# Antibody variants against Leptospira GreAB

A lysine sits in a surface loop of the Leptospira transcription elongation factor GreAB, with glutamates on either side and an aromatic patch nearby. The starting antibody Fv meets this lysine with both chains.

Target sequence: MNGKRIVSKQDHQRILSKIESPEKPEASHQPTLQLLKKELSKAKKIDPKEVPQDLITMNSKFVLKDIGDAKAYQFTLVYPEDFEPKEGKISVLSPHGTALIGIRVGEVVRWPFAGGEKYLRVQELLYQPAASDHFHL

Starting design: VH: QLQLQESGPGLVKPSETLTLTCTVSGGSINDSKFEWVWIRQPPGKGLEWIGHIKTDGSTGYNPSLKSRVTVSVDTSKNQFSLKLNSVAATDTALYYCARFPLKASLANSGIWGQGTLVTVSS VL: QSALTQPASVSGSPGQSITISCTGTSSNIGYSWYISWYQQHPGKAPELMIYKVSKRPSGVSDRFSGSKSGNTASLTISGLQAEDEADYYCSSEYWFDGEVFGGGTKLTVL

Here is the predicted structure of the unmutated complex.
């Protein structure tokens, strides 16, 4: 890990509000939610207008590249209601989304799955709300 | 209206390569809303996902079969295919091709073929 | 050996309710909202009964319902009918592994 993550104050507040939504995740999600809360608590919180252009934020679209076989994958980091894994939309409340929020281009994330784990490099951002002045998404 | 039909050998010898083709009729295989999937079912046993291909050419495979399996598409023939190398008796199964929607809200648009039995025997 | 565990068989009488379980891990059930249930009659291809844990495709009877608690997904069939006698499979979509099916449950209507 490359030290503390960076999260906008807006994303920080909105993610916490989803954790406390009336449609709260099942009890089996509590370990992941505790990890996410811990990472958000440790993260550097910045003004949305100060977000670096290479930061994975909520609703960012980005490319991850497998270090092992060089395959590239497109993903979007979303809130739980927009989860569509076959379209590459990753819930921030999932273990994978928790690993990605606040990571920058060039950083490597561990992606656990049933067959083991992959190590994926953040290759590029294709869309970031702050870079497009989309602060109200 | 859209239909899927599996075709290929009913009998394959051990250590040979199994090739199956799925022909799509009543619609186009080049449709980015869907993935094209192979699933098999050994006699008297459960379903096993084999692999898929999307219109951008990306593929994914069951880890237990990954070293032996290839899925490909031929858009000019409106077909997609399964190749399984080095078959053994445990590869005897009913093989299905299927179309699954990428977006869950399109759930009713999933379609299965009728299945084709492949027996691996000397 | 499926990564998703289902009972091999369940039975019920006409008019009763039954529940079929599908147990996995936090990775494939607990954190997944992409869980489906399929019904398969002998000699036929599987048919989708439930998607996204609890949603029914149009045309599927409201006697079929789905839920999830912890690492276990459940299919409940109320008002059991003879035509419900079939094999039932759960499935989960999991990133690079594609789709994973449970081992299947044979439902007998007595």
């Amino acid at each position: 890990m490359n030290g503390k993550r960076i999260v906008s104050k807006q994303d920080h507040q909105r993610i916490l509000s989803k954790i406390e939504s009336p449609e709260k995740p099942e009890a089996s999600h509590q370990p992941t939610l505790q990890l996410l809360k811990k990472e958000l608590s440790k993260a550097k919180k910045i003004d949305p207008k100060e977000v670096p252009q290479d930061l994975i934020t909520m609703n960012s679209k980005f490319v991850l590249k497998d270090i092992g076989d060089a395959k590239a994958y497109q993903f979007t980091l979303v809130y739980p209601e927009d989860f569509e894994p076959k379209e590459g939309k990753i819930s921030v409340l999932s273990p994978h989304g928790t690993a990605l929020i606040g990571i920058r281009v060039g950083e490597v994330v561990r992606w656990p799955f049933a067959g083991g784990e992959k190590y994926l490099r953040v290759q590029e951002l294709l869309y970031q709300p702050a870079a497009s002045d989309h602060f109200h998404l | 209206q859209l239909q899927l039909q599996e075709s290929g050998p009913g009998l394959v010898k051990p250590s040979e390569t199994l090739t199956l083709t799925c022909t799509v009729s009543g619609g186009s295989i080049n449709d980015s809303k869907f993935e094209w999937v192979w699933i098999r079912q050994p006699p008297g046993k459960g379903l096993e996902w084999i692999g898929h291909i999307k219109t951008d050419g990306s593929t994914g495979y069951n880890p237990s079969l990954k070293s032996r399996v290839t899925v490909s598409v031929d858009t000019s023939k409106n077909q997609f295919s399964l190749k399984l190398n080095s078959v053994a008796a445990t590869d005897t199964a009913l093989y299905y091709c299927a179309r699954f929607p990428l977006k869950a809200s399109l759930a009713n648009s999933g379609i299965w073929g009728q299945g084709t039995l492949v027996t691996v025997s000397s | 050996q499926s990564a998703l565990t289902q009972p091999a068989s369940v039975s019920g009488s006409p008019g009763q309710s039954i529940t079929i379980s599908c147990t996995g891990t936090s990775s494939n059930i607990g954190y997944s909202w992409y869980i489906s249930w399929y019904q398969q009659h002998p000699g036929k291809a599987p048919e989708l009964m439930i998607y996204k844990v609890s949603k029914r495709p149009s045309g599927v009877s409201d006697r079929f319902s789905g839920s999830k608690s912890g690492n276990t997904a459940s299919l409940t069939i109320s008002g059991l009918q003879a035509e419900d006698e079939a094999d039932y499979y759960c499935s989960s979509e999991y990133w690079f592994d594609g789709e994973v099916f449970g081992g299947g449950t044979k439902l007998t209507v007595l």

Numbering is sequential along each chain. The lysine, target K86, forms a salt bridge with heavy-chain E35, while light-chain CDR-L3 covers target Y73, F75 and W111. All structures and binding changes here are computed by a model rather than measured. Each variant is made from, and compared with, the working design, the best so far.

## 1. Light-chain N28D and W95Y

Light-chain N28, in CDR-L1, has no stable contact. Light-chain W95, in CDR-L3, lies against target F75, P85, I90 and W111 and hydrogen-bonds to H96. Predicted affinity following these substitutions turns out higher, and both are kept.

The tyrosine gives up the hydrogen bond but retains the packing and adds target F83. The antibody shifts, pairing heavy-chain K66 with target D69. A smaller ring may seat better, although neither substitution is tested alone.

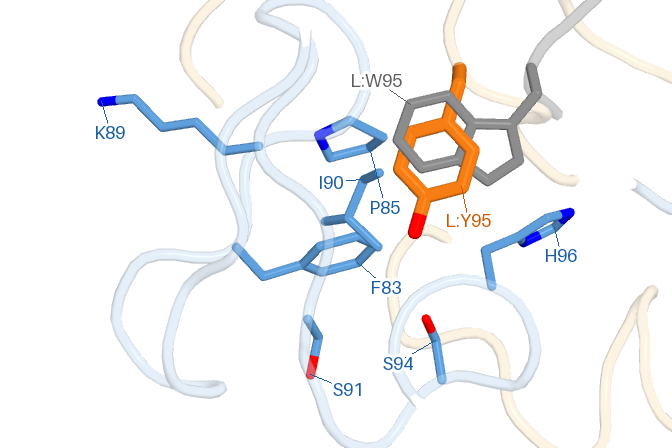
Light-chain W95Y, with the old side chain gray and the new one orange, among target F83, P85, I90 and H96 in blue. Dashes in these pictures mark polar contacts in a single prediction; the text goes by what most predictions agree on, which may be fewer bonds.

## 2. Light-chain Y94V and F96I

In CDR-L3, light-chain Y94 touches target F113 and A114, and light-chain F96 touches target Y73, F75, E87 and G88. Under these substitutions, computed affinity goes down, so neither is kept.

The valine has no lasting contact, while the isoleucine exchanges target E87 and G88 for W111 and K118. Losing either broad aromatic face could be responsible.

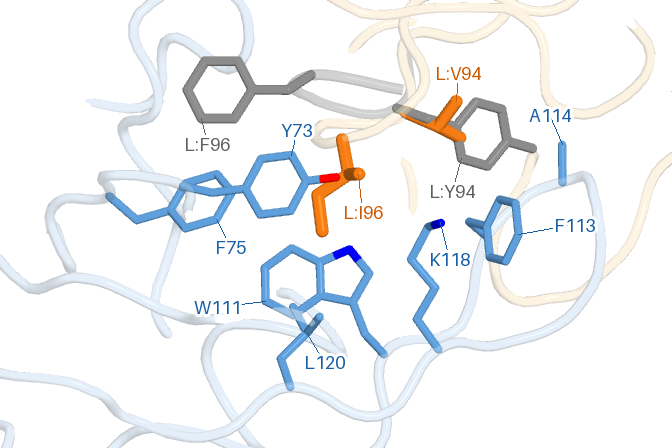
Light-chain Y94V and F96I with target Y73, F75, W111 and F113.

## 3. Light-chain K52H

Light-chain K52, in CDR-L2, grazes target F83 and E84. Modelled affinity after K52H stands below that of the working design, and the lysine stays.

Histidine brushes the same residues and target P85, so the contacts explain little. Positive charge near target E84 may help at a distance.

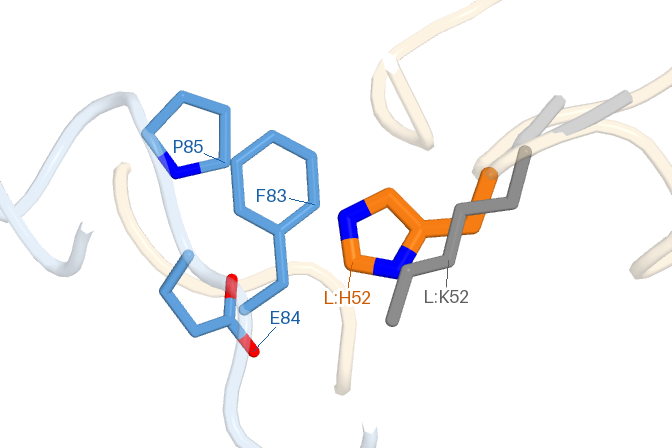
Light-chain K52H beside target F83, E84 and P85.

## 4. Light-chain Y34I and Y95I

Light-chain Y34, in CDR-L1, rests on target F83, P85 and K86, while light-chain Y95 occupies the aromatic patch. When both isoleucines enter the working design, predicted binding declines, and the variant is set aside.

Light-chain I34 misses target K86, and light-chain I95 misses target F83, I90 and H96. The antibody moves, losing salt bridges to target D69 and E87. Shorter reach at one or both positions is a plausible cause.

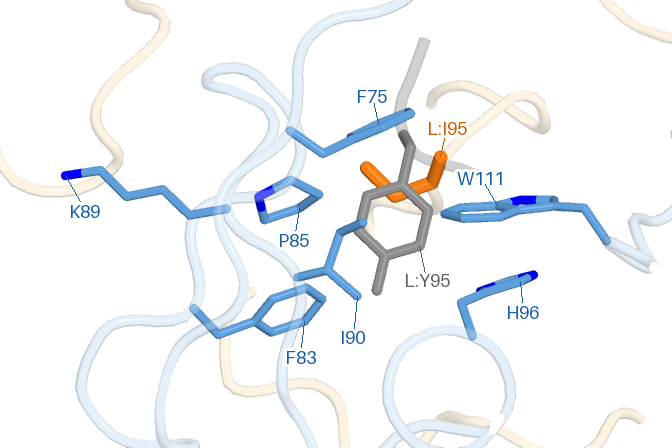
Light-chain Y95I with target F75, P85, I90 and W111.

## 5. Heavy-chain L102R and light-chain Y95V

Heavy-chain L102, in CDR-H3, contacts target K86 and E87. Light-chain Y95 spans the patch around target F75 and W111. The predicted outcome is a large loss of affinity, and both substitutions are dropped.

The complex cannot be modelled reliably, leaving the new contacts unknown. Arginine might repel target K86, but its effect is not isolated.

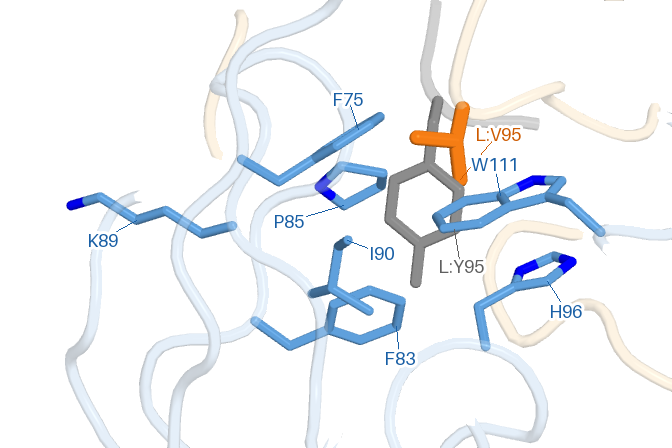
Light-chain Y95V with target F75, F83, H96 and W111.

## 6. Heavy-chain K103N and light-chain F96W

Heavy-chain K103 lies along target E84 and forms a salt bridge with E87, close to the positive K89. Light-chain F96 meets target Y73, F75, E87 and G88. Once these substitutions are made, the modelled interaction is undermined, so neither is retained.

Asparagine replaces the salt bridge with a hydrogen bond, and tryptophan leaves target Y73 and E87 for W111. Either weaker charge pairing or the bulkier ring could account for the loss.

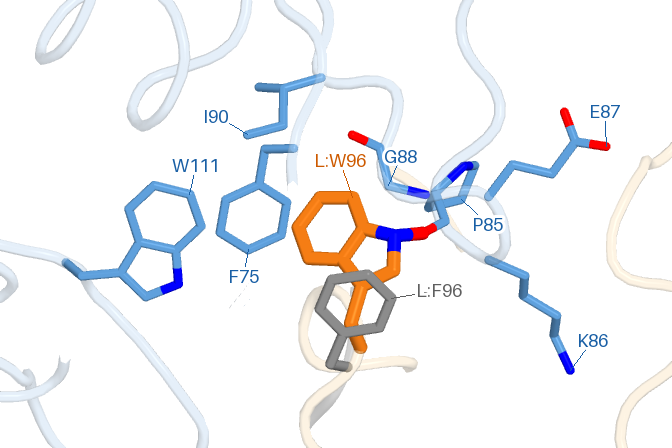
Light-chain F96W near target F75, G88 and W111.

## 7. Light-chain W33G

Light-chain W33, in CDR-L1, presses against target P80, F83 and L93. Predicted affinity following W33G turns out higher, and the glycine joins the working design.

Glycine only skims target F83 and P85, but the antibody resettles. Light-chain Y34 gains a hydrogen bond to the backbone of target F83, although the salt bridge to target D69 is lost. A large side chain can make contacts while obstructing a better fit, as the tryptophan probably does.

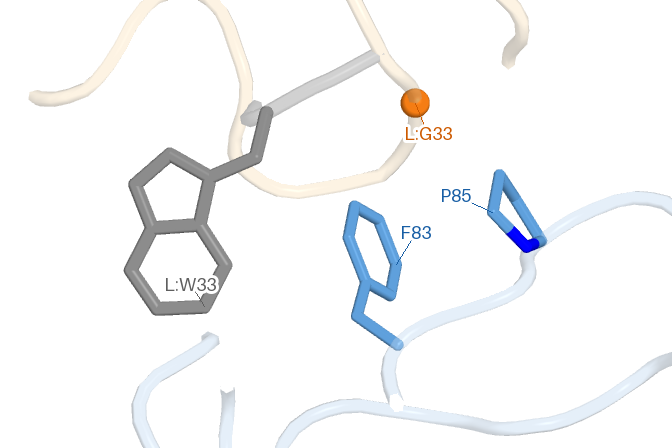
Light-chain W33G near target F83 and P85, with the old binder laid onto the new pose.

## 8. Heavy-chain A104K

The backbone of heavy-chain A104, in CDR-H3, hydrogen-bonds to target E84. Under A104K, computed affinity goes down, and alanine stays.

The backbone bond survives, but the added positive charge lies near target K86, making repulsion the likely cost.

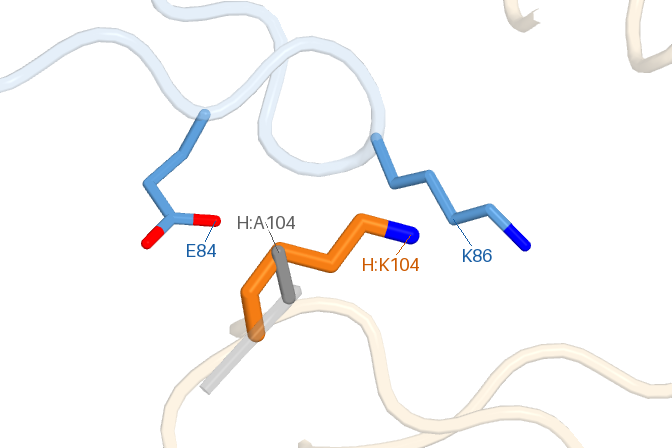
Heavy-chain A104K beside target E84 and K86.

## 9. Heavy-chain D56T and light-chain S32Y

Heavy-chain D56, in CDR-H2, has no persistent contact, and light-chain S32, in CDR-L1, lightly touches target F83 and P85. Expected affinity after these substitutions stands below that of the working design, which is retained.

The threonine also lacks a partner, while the tyrosine reaches target H96. These contacts do not explain the decline.

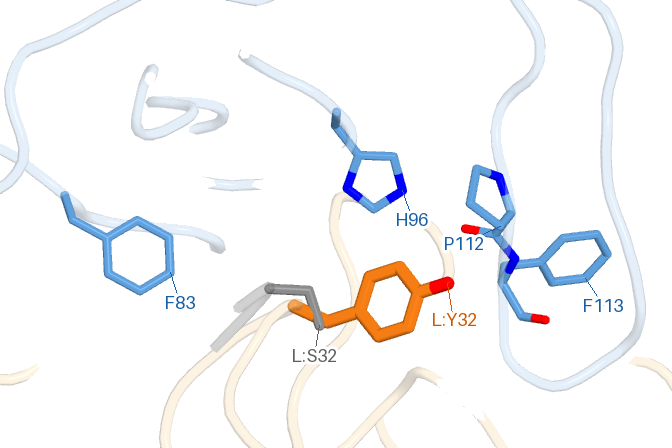
Light-chain S32Y with target F83, H96, P112 and F113.

## 10. Light-chain Y95V

Light-chain Y95 now contacts target F75, P85, I90, H96 and W111. When valine is introduced, predicted binding holds roughly steady, and the working design keeps tyrosine.

Valine touches only target F75 and W111, which may be enough in this pose. That tolerance casts suspicion on the accompanying substitutions in variants 4 and 5, though both variants precede light-chain W33G.

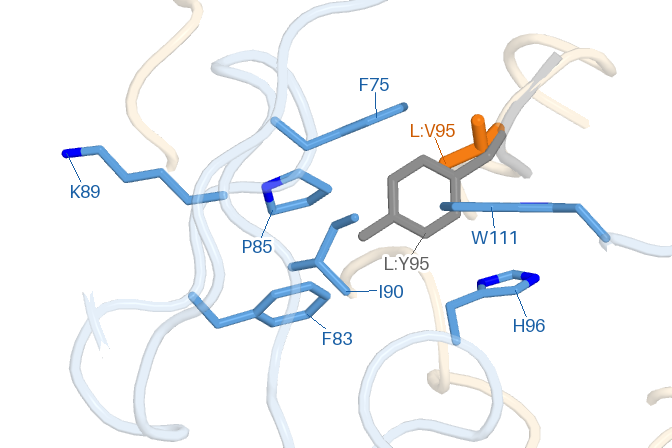
Light-chain Y95V among target F75, P85, I90 and W111.

## 11. Light-chain D28M and Y94T

Neither light-chain D28 nor Y94 has a stable contact in the current pose. The predicted outcome is a gain of affinity, and both substitutions are carried forward.

Methionine finds no steady partner, and threonine merely grazes target P85 and K86. The antibody shifts, however, bringing light-chain Y31 onto target A27 and L33 and restoring the salt bridge from heavy-chain K66 to target D69. The benefit appears indirect and cannot be assigned to either substitution.

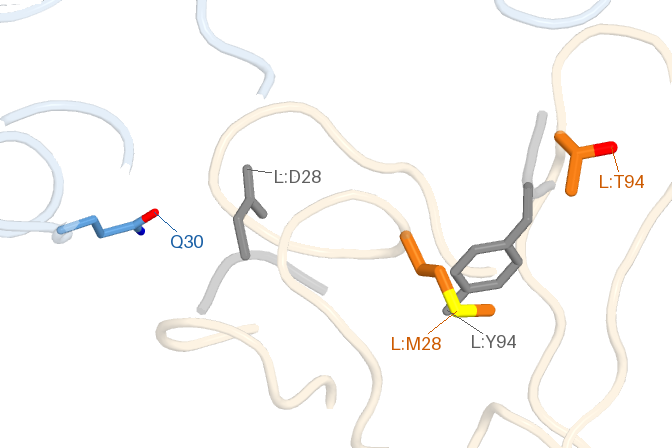
Light-chain D28M and Y94T, shown with target Q30.

## 12. Heavy-chain L102P and K103D

Heavy-chain L102 rests against target K86, and heavy-chain K103 engages target E84 and E87. Once both are replaced, the computed interaction is weakened, and the variant is discarded.

Proline scarcely reaches the target, aspartate loses steady contact, and hydrogen bonds to target E84 and the K86 backbone disappear. The glutamates may repel aspartate, and proline may distort CDR-H3.

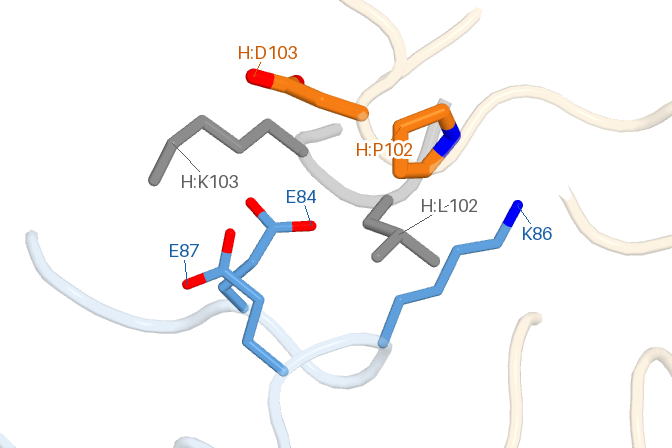
Heavy-chain L102P and K103D with target E84, K86 and E87.

## 13. Light-chain Y31F and F96W

Light-chain Y31 nestles among target A27, L33, P80 and L93, and its backbone hydrogen-bonds to target Q30. Light-chain F96 covers target Y73, Q74, F75 and G88. Predicted affinity following these substitutions turns out far lower, and neither is kept.

The new phenylalanine moves toward target H29, T32 and P95, and the tryptophan toward target H96, W111 and F113. Hydrogen bonds to target S91 and the F83 backbone break. Either ring could drive this repositioning.

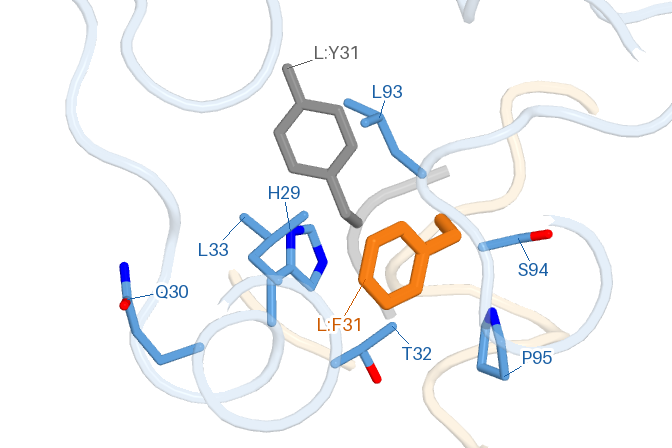
Light-chain Y31F with target H29, T32, L93 and P95.

## 14. Light-chain S32Y and F96I

Light-chain S32 now hydrogen-bonds to target S91, while light-chain F96 lies along the target strand from Y73 to F75. Under these substitutions, modelled affinity goes down, leaving the working design unchanged.

The new tyrosine takes over target P80 and L93 from light-chain Y31. Isoleucine keeps target Y73 but otherwise turns to W111, K118 and L120. Crowding in CDR-L1 or poorer strand coverage may be responsible.

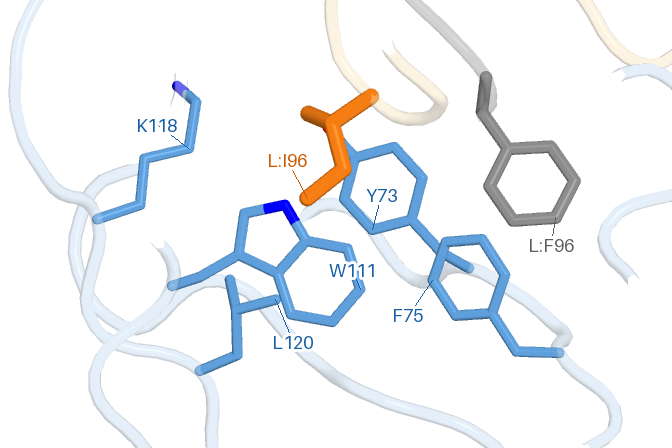
Light-chain F96I near target Y73, W111, K118 and L120, with the old binder laid onto the new pose.

## 15. Heavy-chain P101A and light-chain Y34W

Heavy-chain P101, in CDR-H3, brushes target K86. Light-chain Y34 sits on target F83 and P85 and hydrogen-bonds to the F83 backbone. Computed affinity after these substitutions stands below that of the working design, so both are dropped.

Both new residues preserve those contacts, but light-chain Y31 loses target A27 and P80, and the bond to target S91 breaks. The larger ring may displace CDR-L1, or alanine may loosen CDR-H3.

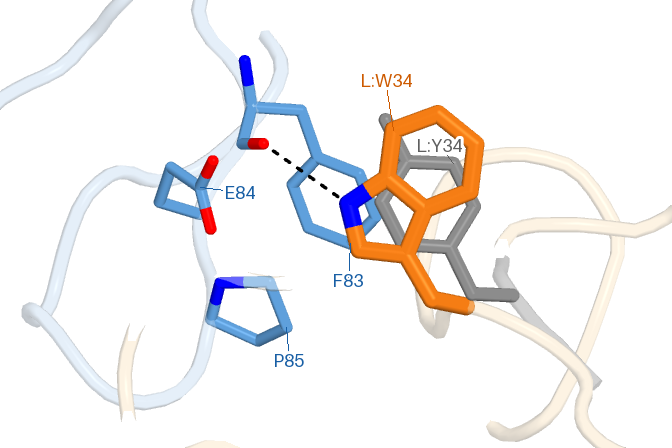
Light-chain Y34W beside target F83, E84 and P85.

## 16. Light-chain Y31H

Light-chain Y31 contacts the nonpolar target residues A27, L33, P80 and L93. When histidine is introduced, predicted binding declines, and tyrosine stays.

Histidine reaches only target L93 and S94, and light-chain S32 loses its bond to target S91. The smaller, more polar ring probably suits this surface less well.

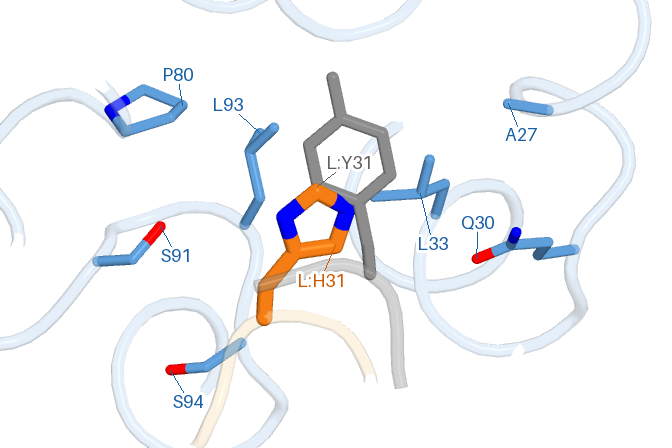
Light-chain Y31H with target A27, L33, P80 and L93.

## What the target wants from a binder

The best design is variant 11, predicted to bind far better than the start, with a confidently modelled interface. It differs from the start by light-chain N28M, W33G, Y94T and W95Y.

Final design: VH: QLQLQESGPGLVKPSETLTLTCTVSGGSINDSKFEWVWIRQPPGKGLEWIGHIKTDGSTGYNPSLKSRVTVSVDTSKNQFSLKLNSVAATDTALYYCARFPLKASLANSGIWGQGTLVTVSS VL: QSALTQPASVSGSPGQSITISCTGTSSMIGYSGYISWYQQHPGKAPELMIYKVSKRPSGVSDRFSGSKSGNTASLTISGLQAEDEADYYCSSETYFDGEVFGGGTKLTVL

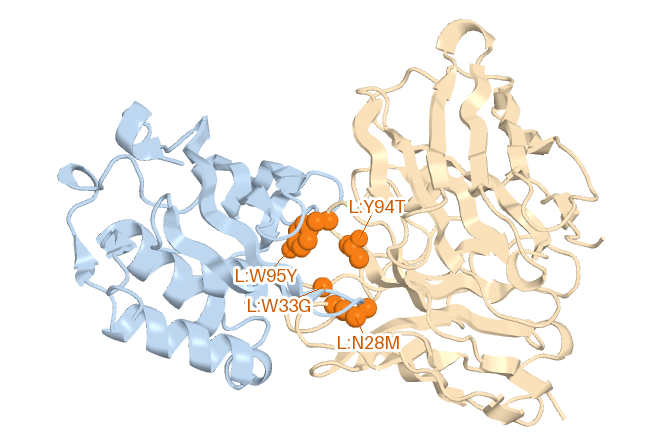
The final complex, with the target pale blue, the binder pale orange and side chains that differ from the start as orange spheres.

The predictions favor matched charges along the target's lysine loop. Heavy-chain E35 and light-chain E99 pair with target K86, heavy-chain L102 lies against it, and heavy-chain K103 pairs with target E87. Lysine at heavy-chain 104 is disfavored, as is histidine in place of light-chain K52.

On the nonpolar surfaces, the favored light chain places Y31 against target L33, P80 and L93, its Y34 against target F83 and P85, and its F96 along target Y73 to F75. Every variant replacing these rings has lower predicted affinity, although only light-chain Y31 is tested alone. Light-chain 95 supplies hydrophobic contact with target F75 and W111, for which tyrosine and valine serve about equally.

Between the CDR-L1 tyrosines, the predictions favor small residues: glycine at light-chain 33 and, less certainly, serine at 32. Bulk there is best avoided, even when it offers contacts of its own.